Interviewer: The target is a DNA alkylation repair enzyme from Brevibacillus centrosporus, or possibly one domain of it: MTVDEVMQKLEEMGTEQTKKTFLRHGAKEPFFGVRVGDMKKLVKEVKRDQELAREWIHSEEEMIAACGWNTYSNYLSITPDEKLDLDEIKSLLQLIQNTIHSERNRVRYTMNQFVIAVGAYVSAMHHEAVDVAARIGAVRVDMGQTACKVPLATEYIKKIEERGKIGHKKKTCIC

The starting binder is a nanobody, numbered sequentially along its chain: QVQLQESGGGLVQPGGSLRLSCAASGTDKPPPLVGWYRQAPGKERELVASIDIKKTEFYAESVEGRFTISRDNVKNTLYLQMNSLKPEDTAMYYCRDFTKNSWGQGTQVTVSS

Modelled complex:
């Protein structure tokens, strides 16, 4: 699925109610009015196109970039470590460390989630993710009019570690 | 299809310098994330440095402070400036486009007295 096809699908799926929900979560225009559940379904459809997913995280379009980081995080959560590109993950962690606090609002949220996902799901990269989590600290994101909070990556990863769950993969990223 | 061609390898003495180049062709856009790898005889290929399109740099600990990665997005070319070379830097050096998972043919760097 190409970027243009994803953009067209997102616009076709958009509704006024979904647009209001995204505004409540601090998303900025354009964001297509796509529900989180529909976004997760689209992410599952493109998970095998690694080349396309990788390109999204470098997009100049805020919501495409945010979708790219979210897609990569979901990919980490279901993919055995031996199939992951650990060198790319290292490079992306450094990019986050150097840029997260000057990034676009929704991208800051999804970059923080990526650090958590690496620290939680990728055993080989756990310590690097914890180091980056410590260096970035608290990440400010305008969540709009919702009660949702931006997790502190160090605390979230620590809780998973204390439960003995580091590296435990999900069966699917939709449920 | 992205095609990558390395150049600039050679024989140098310890403490010397080399500058590697990697020309990318077959694409109308600069690669979003690119890097240099090396493979010494009998060892696994390892990441040396990477750089994204916004010029954010990553370095392996073994080369930090001695090597500098850079890119020219107009010429679609990736560079590696290697200073203070050591015998352990002897390897075949490859450039990689991470997004397309494309590799160059490699250029040999030999550091020997």
């Amino acid at each position: 699925m190409t970027v243009d096809e994803v953009m067209q699908k997102l616009e076709e799926m958009g509704t006024e109610q979904t647009k209001k929900t995204f505004l409540r979560h601090g998303a900025k225009e354009p964001f297509f009015g796509v529900r989180v559940g529909d976004m997760k379904k689209l992410v599952k459809e493109v998970k095998r196109d690694q080349e396309l997913a990788r390109e999204w995280i470098h997009s100049e379009e805020e919501m495409i970039a945010a979708c790219g980081w979210n897609t990569y995080s979901n990919y980490l959560s279901i993919t055995p470590d031996e199939k992951l590109d650990l060198d790319e993950i290292k490079s992306l962690l450094q990019l986050i460390q150097n840029t997260i606090h000057s990034e676009r609002n929704r991208v800051r949220y999804t970059m923080n989630q990526f650090v958590i996902a690496v620290g939680a799901y990728v055993s080989a990269m756990h310590h690097e993710a914890v180091d980056v989590a410590a260096r970035i600290g608290a990440v400010r994101v305008d969540m709009g009019q919702t009660a949702c909070k931006v997790p502190l990556a160090t605390e979230y990863i620590k809780k998973i570690e204390e439960r003995g769950k580091i590296g435990h993969k999900k069966k699917t990223c939709i449920c | 299809q992205v095609q990558l061609q390395e150049s600039g390898g050679g024989l140098v003495q310890p403490g010397g310098s080399l500058r590697l180049s990697c020309a990318a062709s077959g694409t109308d856009k600069p690669p979003p994330l690119v890097g240099w790898y090396r493979q010494a005889p009998g060892k696994e290929r390892e990441l040396v440095a990477s750089i994204d399109i916004k010029k954010t740099e990553f370095y392996a600990e073994s080369v930090e402070g001695r090597f500098t990665i850079s890119r020219d997005n107009v010429k679609n070319t990736l560079y590696l400036q290697m200073n203070s070379l050591k015998p352990e830097d002897t390897a075949m050096y490859y450039c990689r486009d991470f997004t397309k998972n494309s590799w160059g043919q490699g250029t040999q760097v030999t550091v020997s007295s």

How does it sit?

Designer: It lies against a mostly helical surface. In CDR1, P32 touches target H58 and L33 touches target S91. In CDR2, S50 hydrogen-bonds to that serine, D52, T56 and F58 rest along the target's helix from K90 to N98, and K54 pairs with target E103. Framework residues Y37 and L47 meet target D87. CDR3, from R96 to K100, faces the target's acidic E51, E55, D85, D87 and E88. All structures and outcomes here are model predictions, with no experiment behind them.

Interviewer: Do T56M and R96H together make the nanobody bind better?

Designer: No, it is predicted to bind far worse. Binder T56 lies against target L95 and N98, while R96 forms a salt bridge with target D85. Histidine is shorter and mostly neutral, so it probably cannot keep that bridge. The variant has no reliable pose, though, and either substitution could be responsible.

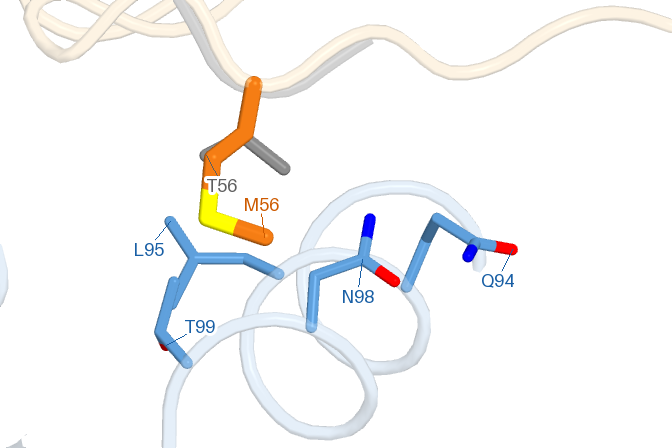
T56M is laid onto the earlier pose near target L95 and N98, with old side chains gray, new ones orange and target residues blue. Only one of the repeated predictions is pictured each time, with dashes for its possible hydrogen bonds; the text counts only contacts that most of the models share.

Interviewer: How would you characterise the impact of L33V with F98L on the bound state?

Designer: The modelled complex is strongly destabilised. Binder L33 rests on target S91, and F98 in CDR3 covers target D87 and E88. Both replacements stay hydrophobic but are smaller, so they may leave gaps. No dependable pose emerges to confirm that.

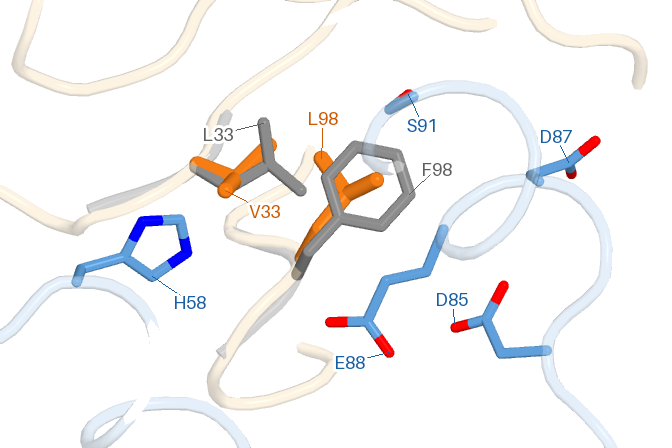
L33V and F98L are laid onto the earlier pose near target D87, E88 and S91.

Interviewer: Say whether K54Q plus T56Y raises binding.

Designer: It doesn't; predicted binding drops sharply. Glutamine removes the charge that binder K54 offers target E103, although it also ends a possible repulsion from target R104. Tyrosine puts a large ring where threonine fits against target L95 and N98. With the placement uncertain, I can't separate lost charge from crowding.

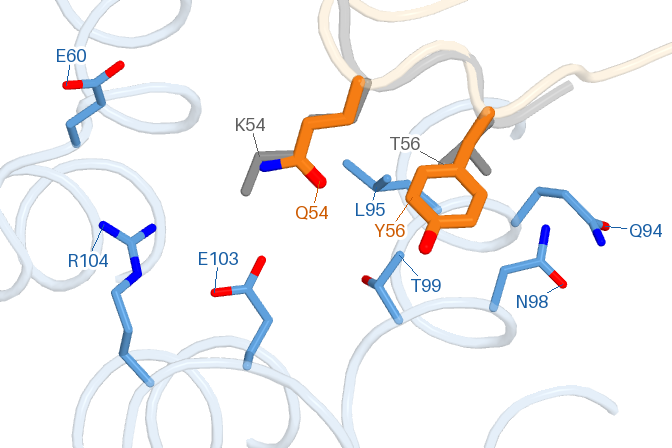
K54Q and T56Y are shown with target L95, N98, E103 and R104.

Interviewer: If E57P were the only difference, would binding remain the same?

Designer: No, it is expected to increase, making this the best design so far. Both glutamate and proline at this CDR2 position only graze target Q94 and N98, so contacts don't explain the gain. Proline restricts the backbone and might steady the neighbouring binder residues 56 and 58.

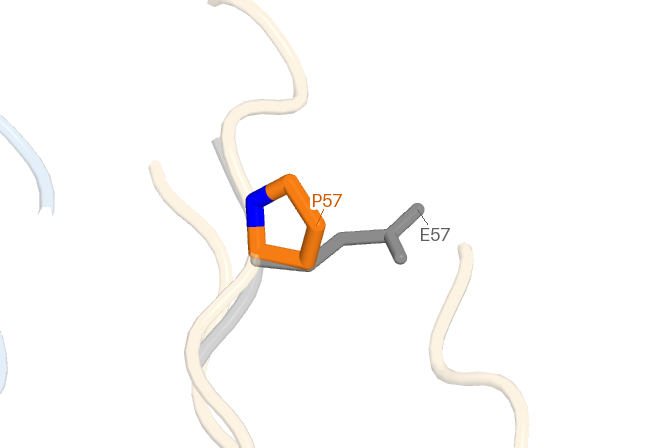
E57P is shown, with no target residue near enough to draw.

Interviewer: With P57 carried forward, do P32F and D52G improve binding?

Designer: No, computed binding is much weaker. Phenylalanine extends binder position 32 from target H58 to I57 and L95 as well, while glycine nearly loses the contact D52 makes with target L95. Binder L33 and T56 gain packing, but F98 comes off target D87. Added contacts are no guarantee of a better fit, and losing proline while adding glycine may loosen both loops.

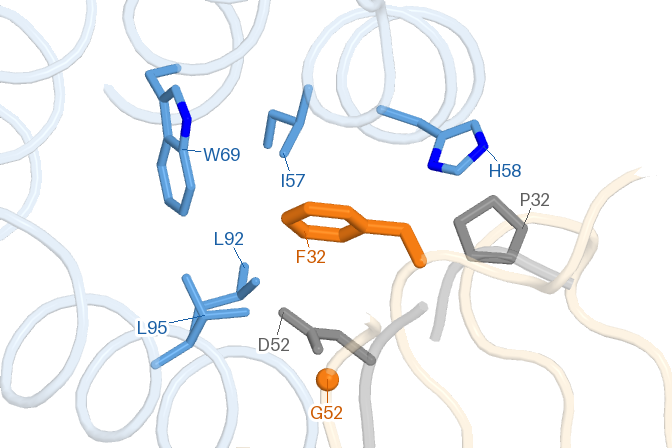
P32F and D52G are shown with target I57, H58 and L95.

Interviewer: What does N101Q do to the bound state?

Designer: It is essentially unaltered in the prediction, so N101 stays. This CDR3 asparagine hardly reaches target R54, whereas the longer glutamine lies against it and hydrogen-bonds to target D85. Binder K100 also gains a salt bridge with target E51, and R96 is no longer close to target R54. These look helpful, but new polar contacts may only repay the cost of shedding water.

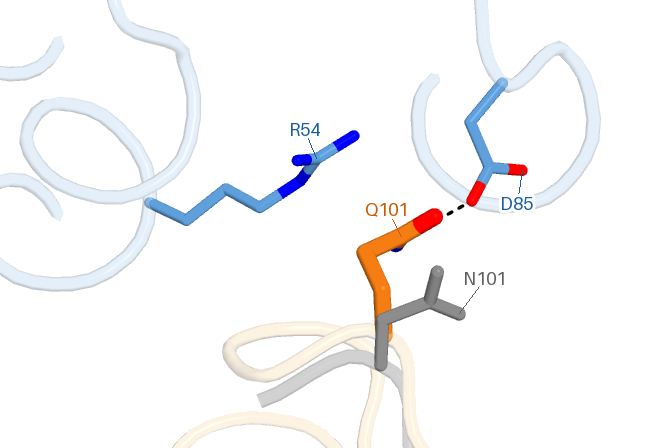
N101Q is shown with target R54 and D85.

Interviewer: Tell me whether T99G raises binding.

Designer: It doesn't; it lowers predicted binding a great deal. Binder T99 sits against target R54 and E55, and with glycine the pose becomes uncertain. As a lone substitution, this suggests the threonine matters, through its packing, its restraint on CDR3, or both.

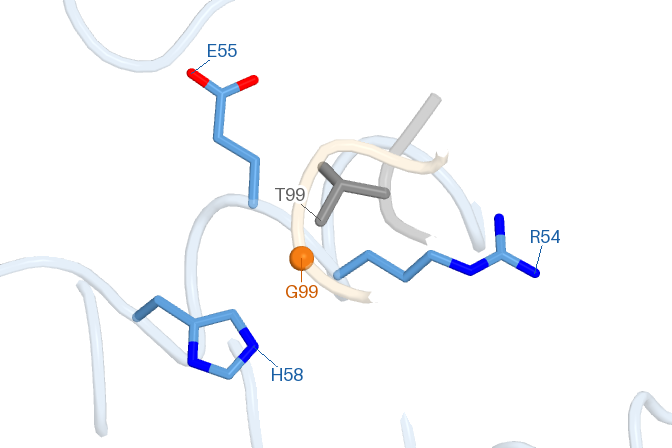
T99G is shown with target R54, E55 and H58.

Interviewer: With only P32Q changed, would binding stay the same?

Designer: No, it is expected to fall steeply. Binder P32 sets a compact, nonpolar ring against target H58, and the flexible, polar glutamine yields no convincing pose. The proline probably shapes CDR1 as well as supplying a contact, which would also fit the phenylalanine result.

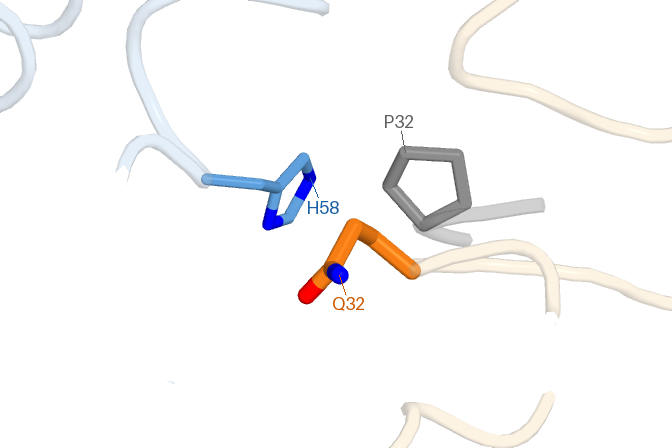
P32Q is shown with target H58.

Interviewer: Does the nanobody bind better with S50N and R96I?

Designer: No, far worse according to the model, which cannot settle on a placement. Isoleucine cannot replace the salt bridge from binder R96 to target D85. Asparagine can hydrogen-bond, but may be too large for the spot where S50 meets target S91. Either could account for the loss.

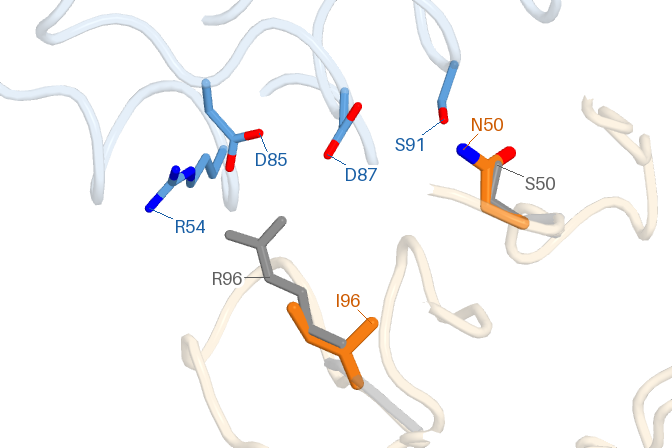
S50N and R96I are laid onto the earlier pose near target D85 and S91.

Interviewer: How do P32S and L33N affect the bound state?

Designer: It is predicted to be greatly destabilised, with no clear pose. Binder P32 touches target H58, while L33 in the best design so far only skims target H58, E88, S91 and L92. Making both polar plausibly removes a small hydrophobic patch, though losing the proline could be enough.

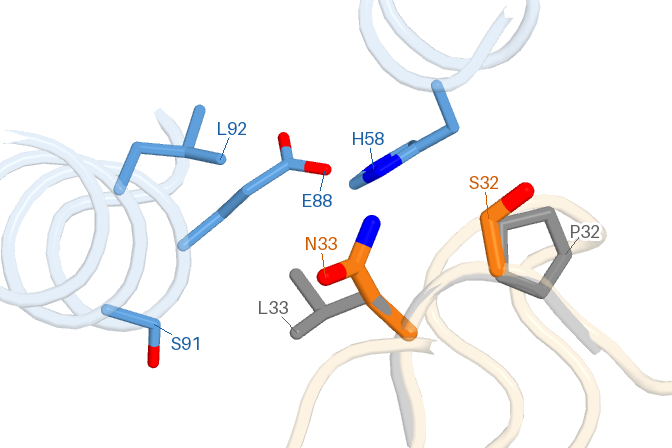
P32S and L33N are laid onto the earlier pose near target H58, S91 and L92.

Interviewer: Does S50A raise binding?

Designer: It doesn't; computed binding is much lower, and the pose is no longer well defined. Alanine removes just the hydroxyl through which binder S50 bonds to target S91. I infer that this hydrogen bond helps anchor the interface.

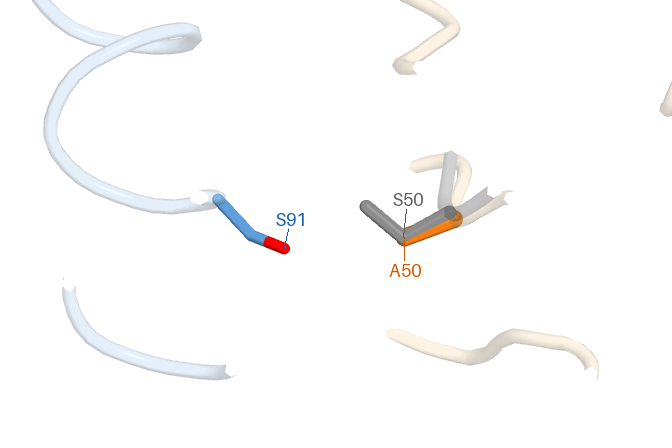
S50A is shown with target S91.

Interviewer: If F98L and T99E were the only differences, would binding hold steady?

Designer: No, the model expects a large decrease and finds no trustworthy pose. Leucine removes the binder's aromatic face from target D87 and E88. Glutamate at 99 might pair with target R54, but it also brings negative charge beside target E55. The two effects can't be disentangled.

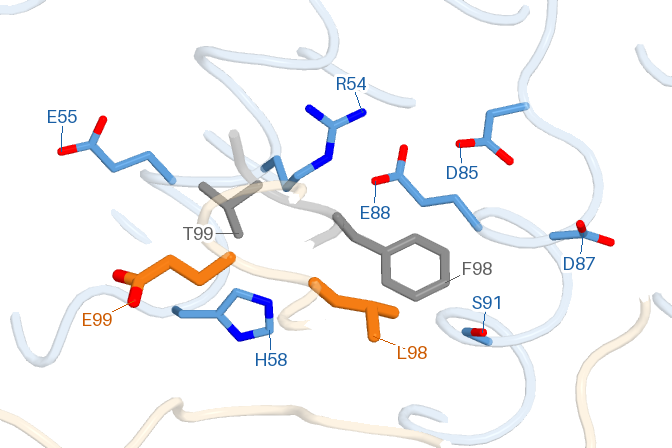
F98L and T99E are shown with target R54, E55, D87 and E88.

Interviewer: Do K29R and T56V make it bind better?

Designer: Yes, predicted binding goes up, and both join P57 in the best design so far. Binder K29 in CDR1 has no lasting contact, whereas arginine forms a salt bridge with target E55. T56, by now resting only on target N98, becomes a valine that meets L95 too. Valine keeps threonine's branched shape with a methyl in place of the hydroxyl, which should suit a leucine neighbour. Either substitution may carry the gain.

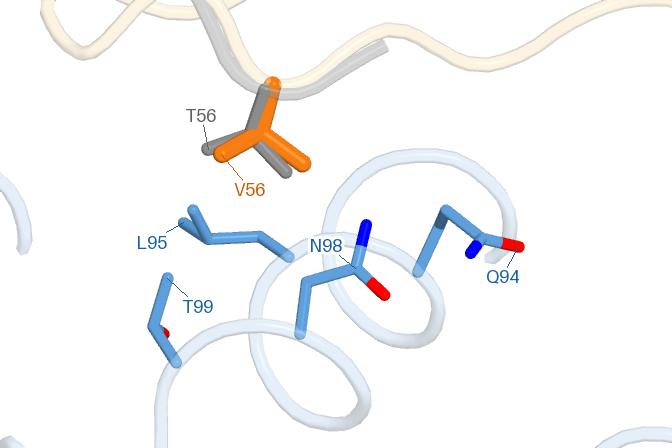
T56V is shown with target Q94, L95, N98 and T99.

Interviewer: How would you describe the bound state after S50N and V56M?

Designer: It is heavily destabilised in the model, with no secure placement. The binder gives up both the serine bonded to target S91 and the compact valine against target L95 and N98. Each replacement has appeared in another poor pair, so crowding is plausible, but neither is seen alone.

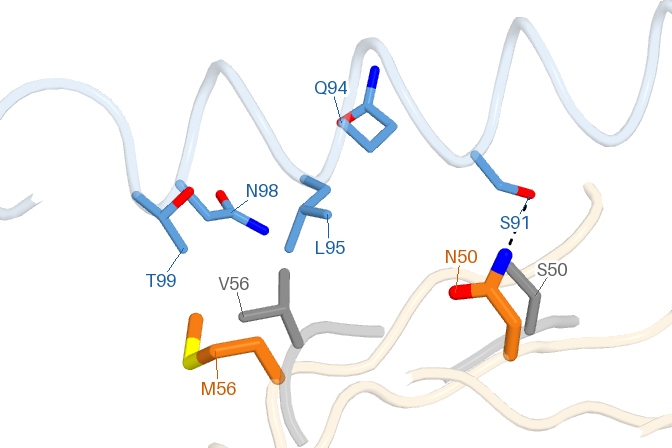
S50N and V56M are shown with target S91, L95 and N98.

Interviewer: Say whether R96E with K100Y raises binding.

Designer: It doesn't; expected binding falls a long way, and the pose is unresolved. Binder R96 pairs with target D85, and K100 here pairs with target D4 and E55. The variant removes both positive charges and introduces a negative one. Repulsion from this acidic surface probably outweighs any attraction to target R54.

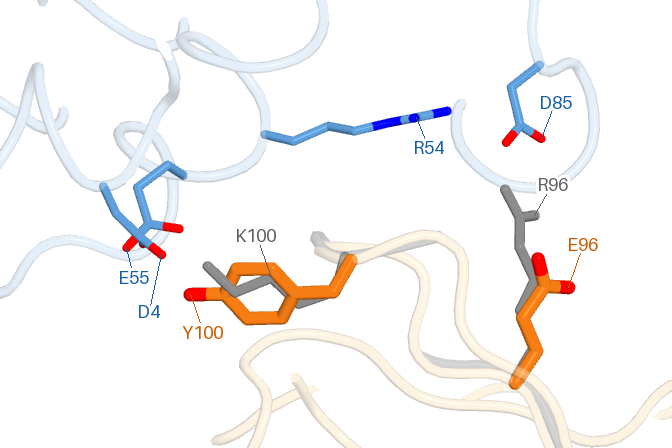
R96E and K100Y are laid onto the earlier pose near target D4, R54, E55 and D85.

Interviewer: Would binding be unchanged with just R29S and F98G?

Designer: No, it is predicted to decrease greatly, again without a firm pose. Serine cannot keep binder R29's salt bridge to target E55, and glycine strips away the ring covering target D87 and E88. I suspect the ring more, since earlier designs dock without that bridge, but the pairing leaves it open.

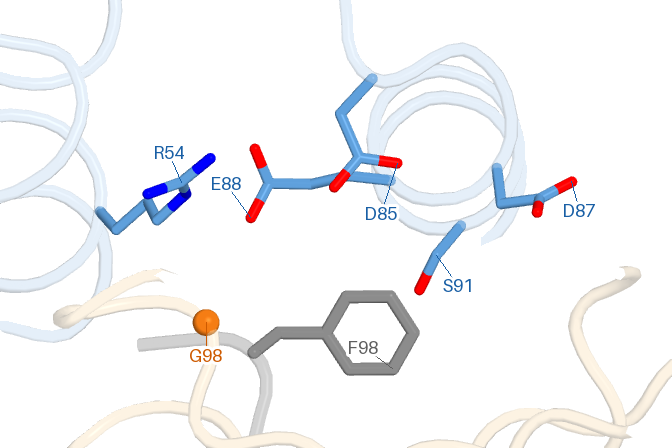
F98G is shown with target D85, D87, E88 and S91.

Interviewer: Do D52S and K54R improve binding?

Designer: Yes, computed binding rises, so both are carried forward. The binder's new R54 keeps the salt bridge to target E103 and adds packing against target T99, which suits arginine's broad, flat end. S52 makes less contact with target L95 than aspartate does, but takes a charge away from that hydrophobic side chain. I can't credit either separately.

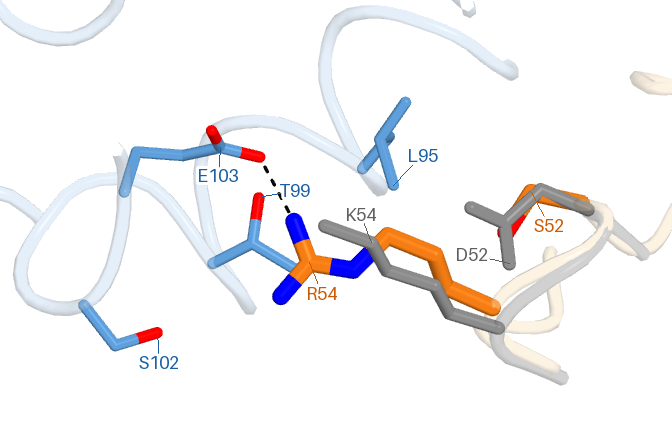
D52S and K54R are shown with target L95, T99 and E103.

Interviewer: What is the impact of L33F and T99L on the bound state?

Designer: The predicted complex is much less stable. Binder F33 spreads from target S91 to H58, E88 and L92, and L99 adds target E51 to its contacts with R54 and E55. Meanwhile, binder R54 leaves target T99 and comes near the like charge of target R104, and V56 shifts from target N98 to T99. The extra bulk may push CDR2 out of position.

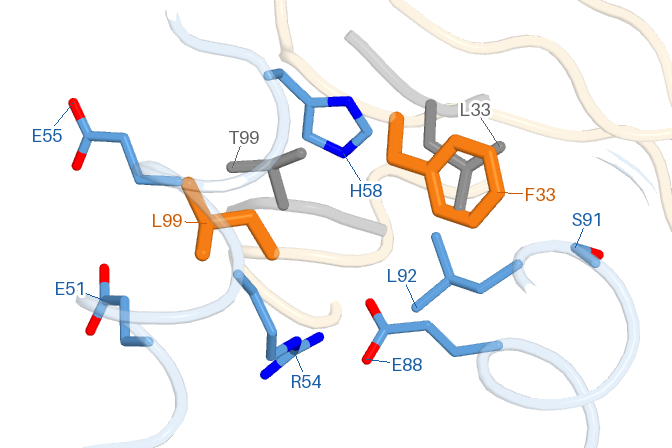
L33F and T99L are shown with target E51, R54, E55, H58, S91 and L92.

Interviewer: Which design comes out best overall?

Designer: The one with K29R, D52S, K54R, T56V and E57P. It has a confidently modelled interface and is predicted to bind far better than the start, although R29's salt bridge is not among its steady contacts.

Its sequence is: QVQLQESGGGLVQPGGSLRLSCAASGTDRPPPLVGWYRQAPGKERELVASISIRKVPFYAESVEGRFTISRDNVKNTLYLQMNSLKPEDTAMYYCRDFTKNSWGQGTQVTVSS

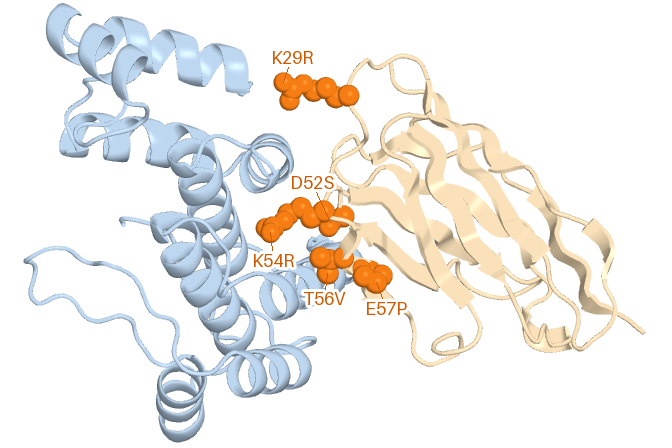
The final complex shows the target in pale blue, the binder in pale orange and the changed side chains as orange spheres.

Interviewer: What does this target want from a binder?

Designer: The predictions favor a close fit along its helices, with positive charges facing its acidic residues. Lone substitutions give the clearest support: binder P32 against target H58, the S50 hydroxyl at target S91, T99 against target R54 and E55, and proline at 57.

Paired substitutions suggest, less firmly, a medium hydrophobe at binder 33, an aromatic ring at 98, a small neutral residue at 52 and a compact hydrophobe at 56, beside target L95. They also favor arginine at 54 for target E103, R96 for target D85, K100 for target E55, and possibly arginine at 29. Binder Y37, L47 and F58 contribute contacts but are never varied.

The predictions argue against glycine in the contact loops, extra bulk at binder 32, 33, 50, 56 or 99, and negative charge where CDR3 meets the acidic patch. Extra contacts alone do not make a better design here.